# Tuning a nanobody against a DUF2141 protein

The starting design was a 117-residue nanobody modelled on a DUF2141 domain-containing protein from Bacteroidota.

Target: MSMSALLGFSQDSNSTKSSNNVEVAINDIGTDKGTMYYMIFDSEESFNKRKALKSSYSKITNGKTTTSFSDLPNGNYAVLCFHDVNDNQQMDLLESGIPKEQYGVSNNVFNFGPPSFDEAKFEVNNTNLTFEIELIQVL

Starting nanobody: QVQLVESGGGLVQSGDSLRLSCTASGRTSSIAAMGWYRQAPGKRRELVADIDLGGSADYADSVKGRFTISRDNTKDTVYLQMNSLKPEDTAVYYCNAVYYFSIKDYWGKGTQVTVSS

Predicted complex (target, then binder):
Amino acid sequence: MSMSALLGFSQDSNSTKSSNNVEVAINDIGTDKGTMYYMIFDSEESFNKRKALKSSYSKITNGKTTTSFSDLPNGNYAVLCFHDVNDNQQMDLLESGIPKEQYGVSNNVFNFGPPSFDEAKFEVNNTNLTFEIELIQVL
Amino acid sequence: QVQLVESGGGLVQSGDSLRLSCTASGRTSSIAAMGWYRQAPGKRRELVADIDLGGSADYADSVKGRFTISRDNTKDTVYLQMNSLKPEDTAVYYCNAVYYFSIKDYWGKGTQVTVSS
């Protein structure tokens, strides 16, 4: 599975810009059922406590979905998303507690456990970012 | 059908201590964070303290040094030890839990804490 990063850097040296945009795309979803939920975090603490700075949901059309997080100050961020196939606003789990549904994380971190903020983080510094997340299934 | 059941509230005098507890049930996955919020009459609900799965805690400035949060992960229970209570601590205290891979927070029904001078 190849990781694709679509980075658009636009630096305006004259900018009084105090806000940045992050666009996230998921392009290889196998069904249009359900909703893609996205969460963005601005610190390790908020990431570990699952206290998103912002969250968003998007419908899936033709196996694709996108979202945009706007008005982000400069800083480090991480994005988590999961595919809520049955629209119950949570990830369905196996009896063991392992997720049944696919999820994704910024930098497309592949672990056998939850990703860390340090692995998932990316810097926003006076620029808008666009990148792709690839969904994975734990089992 | 996550349920959060609080206990330990009551009426006390200024300077007294109280211990709140809250047990979560109804979902088998790990709880990323548990915490306590409070709402006094005429005010917005505010964070008092929270604690993640690994035991890292955070506190509102107004309670630092007086309140201690802890959790027992084997019982999915969070505790708030409230020492040196002041009348301004009077509020309804709400338990909160955030599960991994869930969009929404879960809330208890609240327990009243009243501190008389």

Numbering is sequential along each chain, not an antibody scheme. All three binder CDRs gathered around the target's basic Lys49, Arg50 and Lys51. CDR3 also paired its backbone with target Gln89 and Met91 and rested against nearby aromatic rings. Every structure and change in binding here was predicted rather than measured.

Substituted residues are always the binder's, and their contact partners the target's. The incumbent is the best design so far.

## Step 1

Aspartate 50 went to methionine, tyrosine 100 to leucine and serine 102 to aspartate. Asp50 had formed salt bridges with Lys49 and Lys51, Tyr100 had leaned on Arg50, and Ser102 had grazed Gln89 and Gln90. The variant was predicted to associate far less readily than the incumbent. No reliable pose emerged, perhaps partly because methionine cannot form salt bridges.

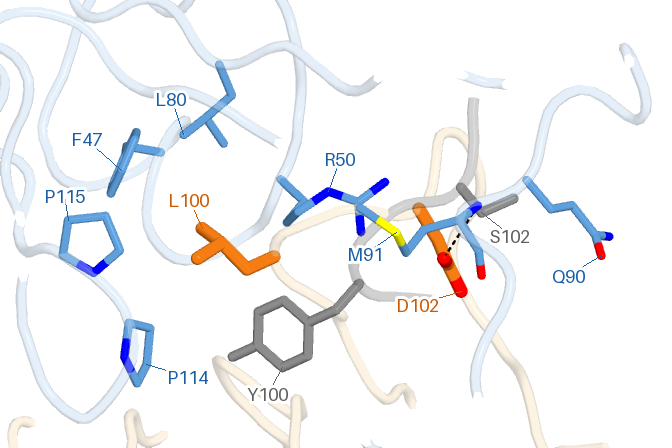
Tyrosine 100 to leucine and serine 102 to aspartate near target Arg50 and Gln90, with old side chains gray, new ones orange and target residues blue. The close-ups each come from a single predicted structure, whose polar contacts are dashed; the description keeps to bonds found in a majority of the models.

## Step 2

Arginine 27, hydrogen-bonded to Gln90, was changed to histidine, and tyrosine 100, against Arg50, to lysine. Modelled binding was severely compromised, with no dependable placement. Lysine may have been repelled by Arg50, and histidine may have fallen short of Gln90.

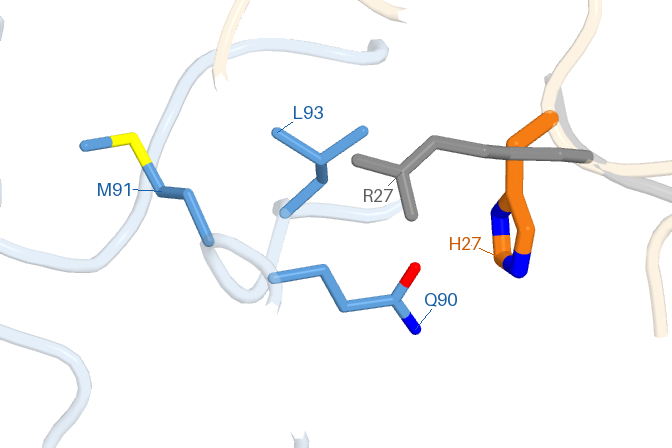
Arginine 27 to histidine, overlaid on the earlier pose near target Gln90.

## Step 3

Aspartate 52 went to tyrosine and phenylalanine 101 to leucine. Asp52 had touched Lys49, while Phe101 had sat against Met91, Pro99 and Tyr103. The variant lost heavily on predicted affinity and could not be placed confidently. Crowding at 52 or losing the ring at 101 could have been responsible.

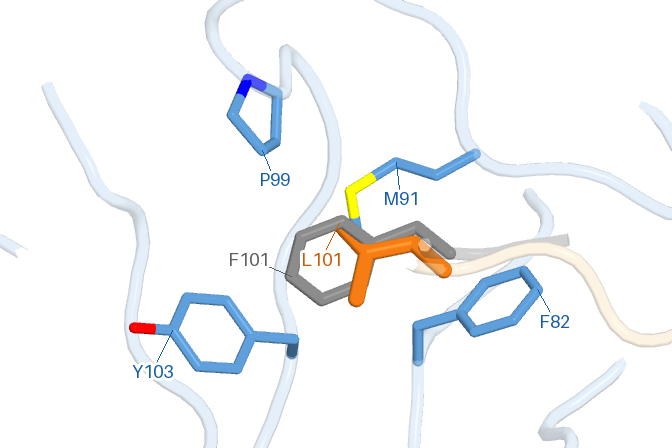
Phenylalanine 101 to leucine, overlaid on the earlier pose near target Met91 and Tyr103.

## Step 4

In CDR3, valine 98 went to isoleucine, tyrosine 100 to glutamine and isoleucine 103 to valine. The first two had contacted Arg50, and Ile103 had met Tyr37, Phe82 and Gln89. The variant was predicted to associate more readily and became the incumbent.

Ile98 reached Lys51 as well as Arg50, and Gln100 made hydrogen bonds to Arg50, one through its backbone. Val103 kept its predecessor's contacts, including the backbone bond to Gln89, and added Tyr57. Fuller packing and a polar partner for arginine plausibly helped, though no substitution was isolated.

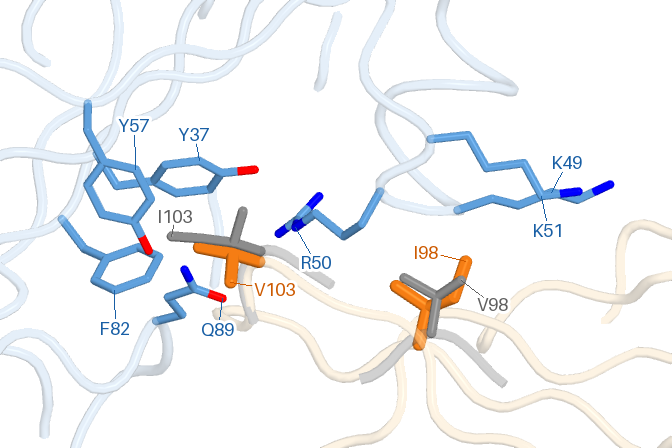
Isoleucine 103 to valine and valine 98 to isoleucine, with target Tyr37, Arg50, Lys51 and Gln89.

## Step 5

Aspartate 52, now against Asn48 and Lys49, went to glutamate, and serine 56, skimming Lys49, to histidine. Computed binding was badly weakened.

Glu52 gained a hydrogen bond to Asn48, and binder Asp58 a salt bridge with Lys49, but His56 found no lasting partner and binder Arg27 lost its bonds to Gln90 and Met91. The CDR2 gains may have come by shifting the nanobody away from its other contacts.

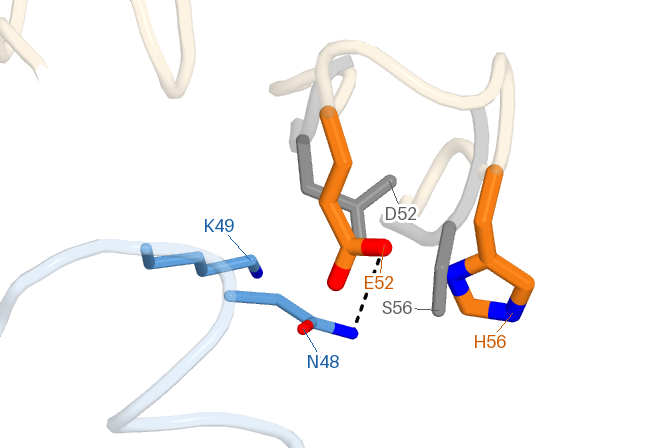
Aspartate 52 to glutamate and serine 56 to histidine beside target Asn48 and Lys49.

## Step 6

Alanine 33, on Lys49, went to proline, and isoleucine 98, on Arg50 and Lys51, back to valine. The variant lost by a wide margin on predicted affinity and had no trustworthy pose. Since the starting design had accommodated valine, suspicion fell on proline, which restricts the backbone and removes its amide hydrogen.

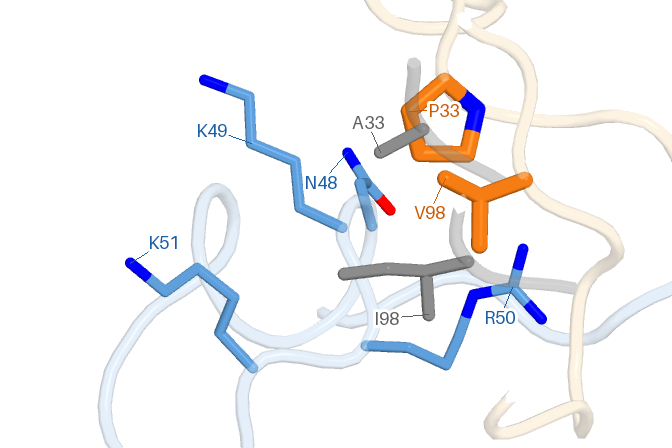
Isoleucine 98 to valine and alanine 33 to proline near target Lys49, Arg50 and Lys51.

## Step 7

Alanine 33 went to proline, aspartate 50 to glutamate and tyrosine 106 to leucine. Ala33 and Asp50 had both engaged Lys49, and Tyr106 had hydrogen-bonded to Gln90. The variant was expected to associate much less readily, and its placement was uncertain. Proline was again a suspect, alongside the longer acid and the missing hydroxyl.

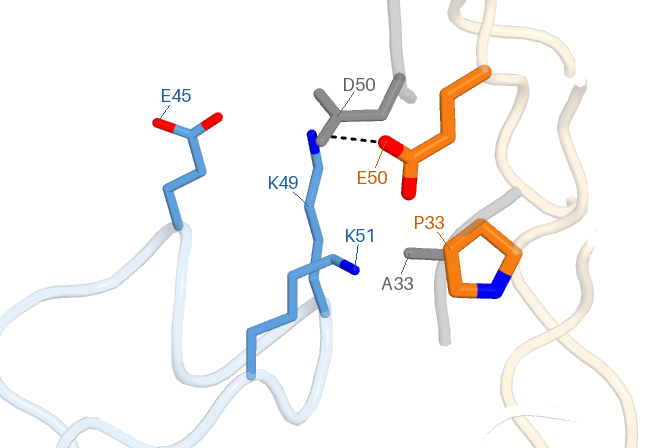
Aspartate 50 to glutamate and alanine 33 to proline near target Glu45, Lys49 and Lys51.

## Step 8

Aspartate 52 went to glutamate, tyrosine 99 to arginine and phenylalanine 101 to valine. Asp52 had met Asn48 and Lys49, Tyr99 had brushed Arg50, and Phe101 had covered Met91 and Tyr103. Predicted binding suffered greatly, leaving no credible pose. Valine may have underfilled the hydrophobic patch, while arginine added positive charge near a basic surface.

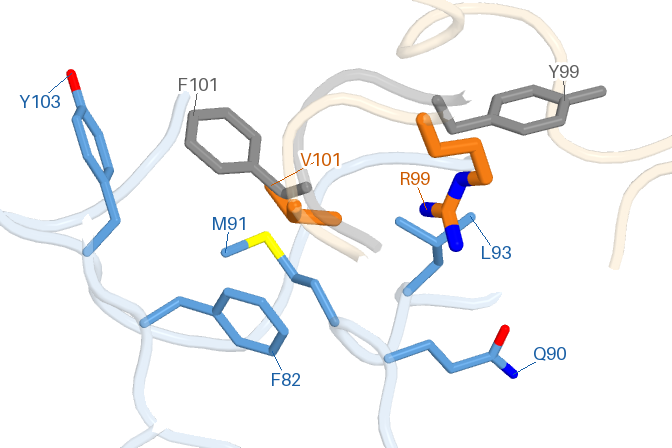
Phenylalanine 101 to valine and tyrosine 99 to arginine, overlaid on the earlier pose near target Met91 and Tyr103.

## Step 9

Leucine 53 went to arginine and glycine 54 to tyrosine. Neither CDR2 residue had made a consistent contact. The variant won on predicted affinity, and both substitutions were kept. Tyr54 settled against Asn48, while Arg53 only grazed Pro114. The pair probably extended the interface without sacrificing an existing contact.

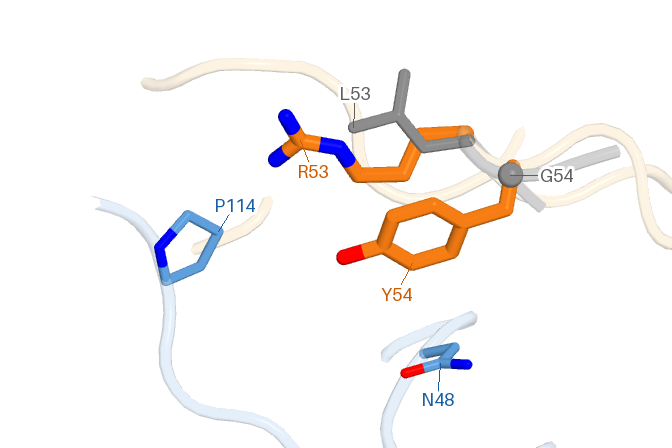
Glycine 54 to tyrosine and leucine 53 to arginine with target Asn48 and Pro114.

## Step 10

Alanine 33, against Lys49, went to serine, and serine 56, at that lysine's fringe, to threonine. The variant was modelled as associating more readily and became the incumbent.

Ser33 kept the packing and added a hydrogen bond to the Lys49 backbone, and the binder's framework Tyr37 gained one to Lys51. Thr56 remained peripheral. The small hydroxyl at 33 seemed the likelier contributor, though it was not tested alone.

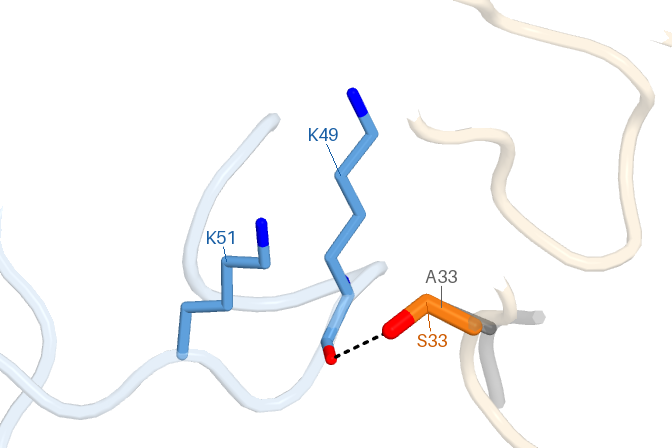
Alanine 33 to serine beside target Lys49 and Lys51.

## Step 11

Aspartate 52, on Asn48 and Lys49, went to glutamine, and isoleucine 98, on Arg50 and Lys51, to leucine. Computed binding was sharply impaired, with no convincing pose. Like the earlier replacements at 52, glutamine was larger than aspartate, suggesting limited room, although leucine's different branching could also have mattered.

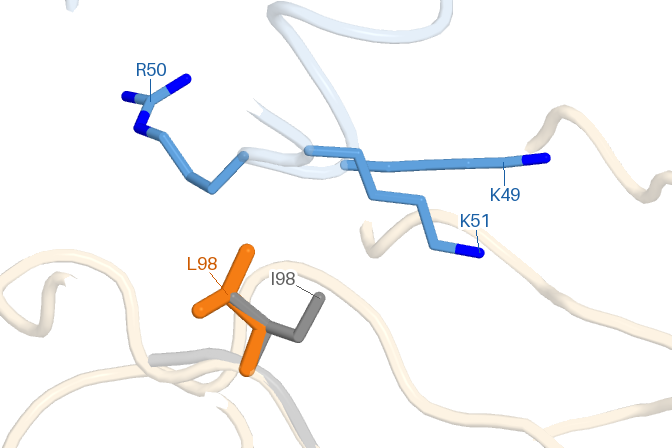
Isoleucine 98 to leucine, overlaid on the earlier pose near target Arg50 and Lys51.

## Step 12

Arginine 27, bonded to Gln90, went to leucine, and phenylalanine 101, among Phe82, Met91 and Tyr103, to serine. The variant lost on predicted affinity.

Leu27 scarcely reached Gln90. Ser101 kept the contact and backbone bond with Met91 but lost both aromatic partners. Binder Val103 picked up Phe82, apparently without making up the difference.

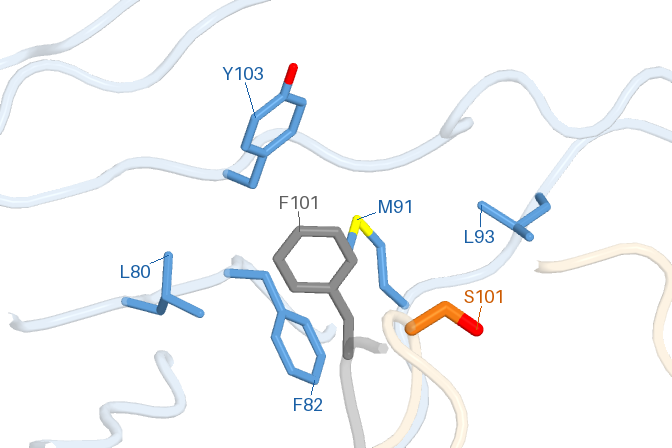
Phenylalanine 101 to serine among target Phe82, Met91 and Tyr103.

## Step 13

Serine 29, resting on Leu93, went to phenylalanine, and arginine 53, just reaching Pro114, to tryptophan. The variant was predicted to associate far less readily. Trp53 lay against Asn48 and Arg50, but Phe29 held no stable contact and binder Ala32 came off Arg50. The added bulk may have displaced CDR1.

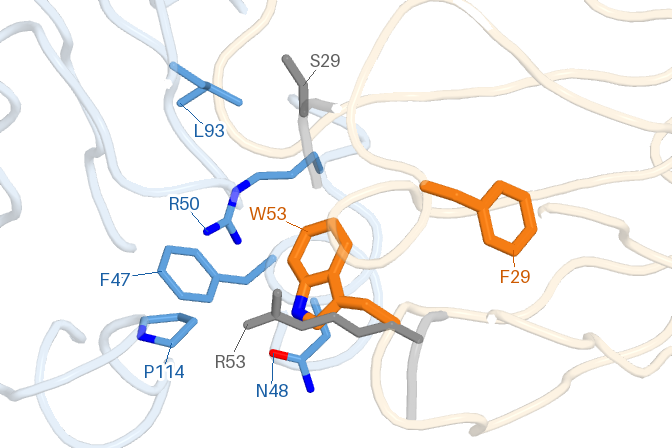
Arginine 53 to tryptophan and serine 29 to phenylalanine near target Asn48, Arg50 and Leu93.

## Step 14

Serine 33, bonded to the Lys49 backbone, returned to alanine, and tyrosine 54, on Asn48, to glycine. Modelled binding was weakened. Ala33 still touched Lys49 but lacked the hydrogen bond, and Gly54 lost Asn48. Because binder Arg53 and Thr56 remained, this suggested that at least one of Ser33 and Tyr54 contributed in its own right.

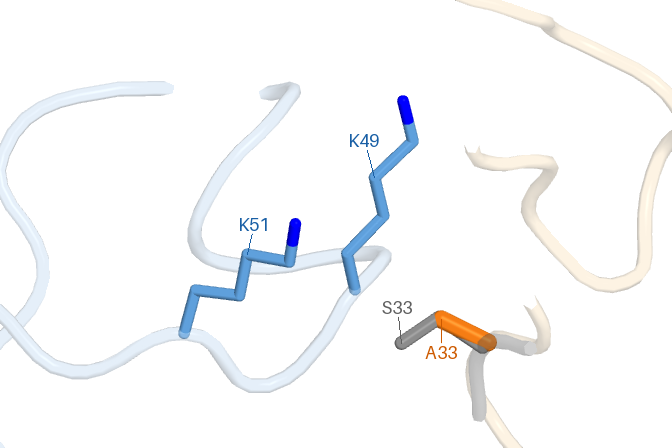
Serine 33 to alanine beside target Lys49 and Lys51.

## Step 15

Glutamine 100, whose backbone bonded to Arg50, went to tryptophan, and lysine 104, lightly touching Gln89, to histidine. The variant lost heavily on computed affinity.

Trp100 met Arg50 and Pro114, His104 met Gln89, and binder Val103 gained Phe82, but the bond to Arg50 disappeared. Extra packing was apparently a poor exchange for that polar contact.

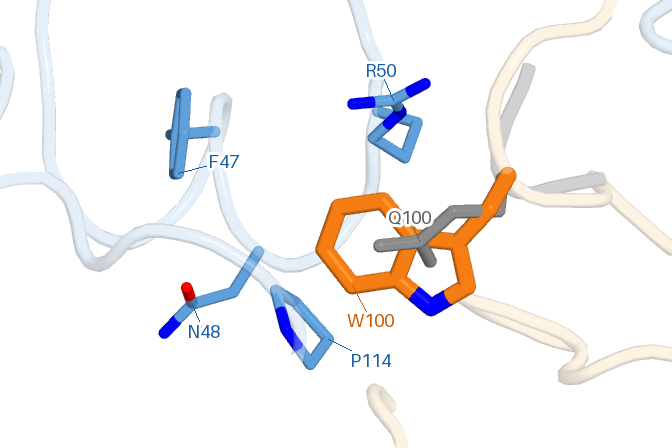
Glutamine 100 to tryptophan near target Arg50 and Pro114.

## Step 16

Threonine 28, skirting Leu93, Leu94 and Glu95, went to methionine, and serine 33, on Lys49, to glutamate. The variant was expected to associate much less readily and gave no reliable pose. Despite the attractive lysines nearby, glutamate may have been too large for a site that accepted alanine and serine.

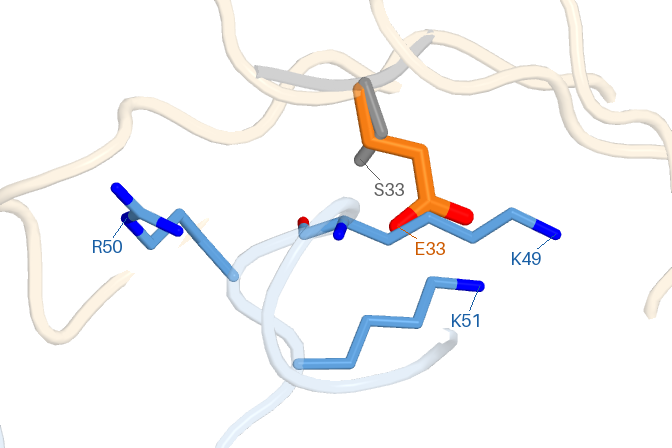
Serine 33 to glutamate, overlaid on the earlier pose near target Lys49, Arg50 and Lys51.

## Step 17

Phenylalanine 101, against Phe82, Met91 and Tyr103, went to serine, and serine 102, bonded to the Gln89 backbone, to asparagine. Predicted binding was severely compromised.

Ser101 held Met91 and touched Leu93 but lost the rings. Asn102 traded the hydrogen bond for contact with Gln90, and binder Tyr106 lost its bond to Gln90. These polar losses may explain a steeper fall than in step 12.

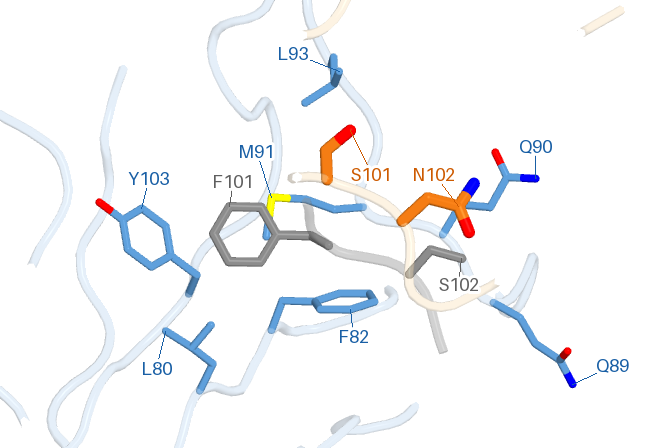
Phenylalanine 101 to serine and serine 102 to asparagine near target Phe82, Gln89, Gln90 and Met91.

## What this target wants

The best design came from step 10 and carried the substitutions of steps 4, 9 and 10: Ser33, Arg53, Tyr54, Thr56, Ile98, Gln100 and Val103. Its predicted binding was far better than the starting design's, with moderate confidence in the interface.

Final nanobody: QVQLVESGGGLVQSGDSLRLSCTASGRTSSIASMGWYRQAPGKRRELVADIDRYGTADYADSVKGRFTISRDNTKDTVYLQMNSLKPEDTAVYYCNAIYQFSVKDYWGKGTQVTVSS

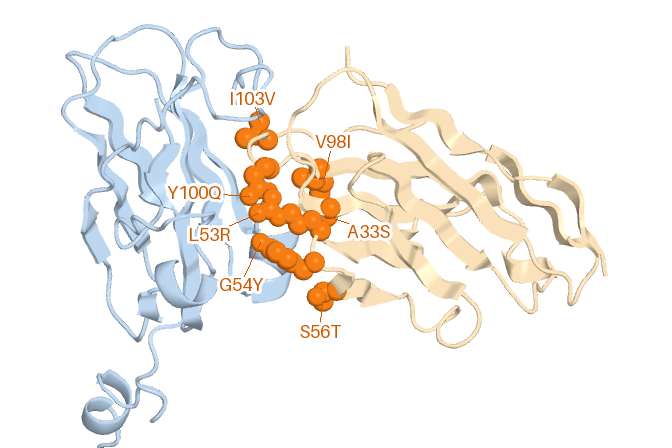
The final complex, with the target pale blue, the binder pale orange and side chains that differ from the start as orange spheres.

The predictions favored engaging two regions. Around target Asn48 to Lys51, they favored short acids at binder positions 50 and 52, a small hydrogen-bonding residue at 33, isoleucine at 98, glutamine at 100 and an aromatic at 54. Along target Gln89 to Met91 and the neighbouring rings, they favored phenylalanine at binder 101 with its backbone paired, serine at 102, a compact hydrophobe at 103, and hydrogen bonds to Gln90 from Arg27 and Tyr106.

They disfavored variants with larger residues at binder 52, proline or glutamate at 33, no ring at 101, or leucine, lysine or tryptophan at 100. Substitutions always came in groups, so these preferences remain inferences. In general, new contacts improved predicted binding when the established ones survived.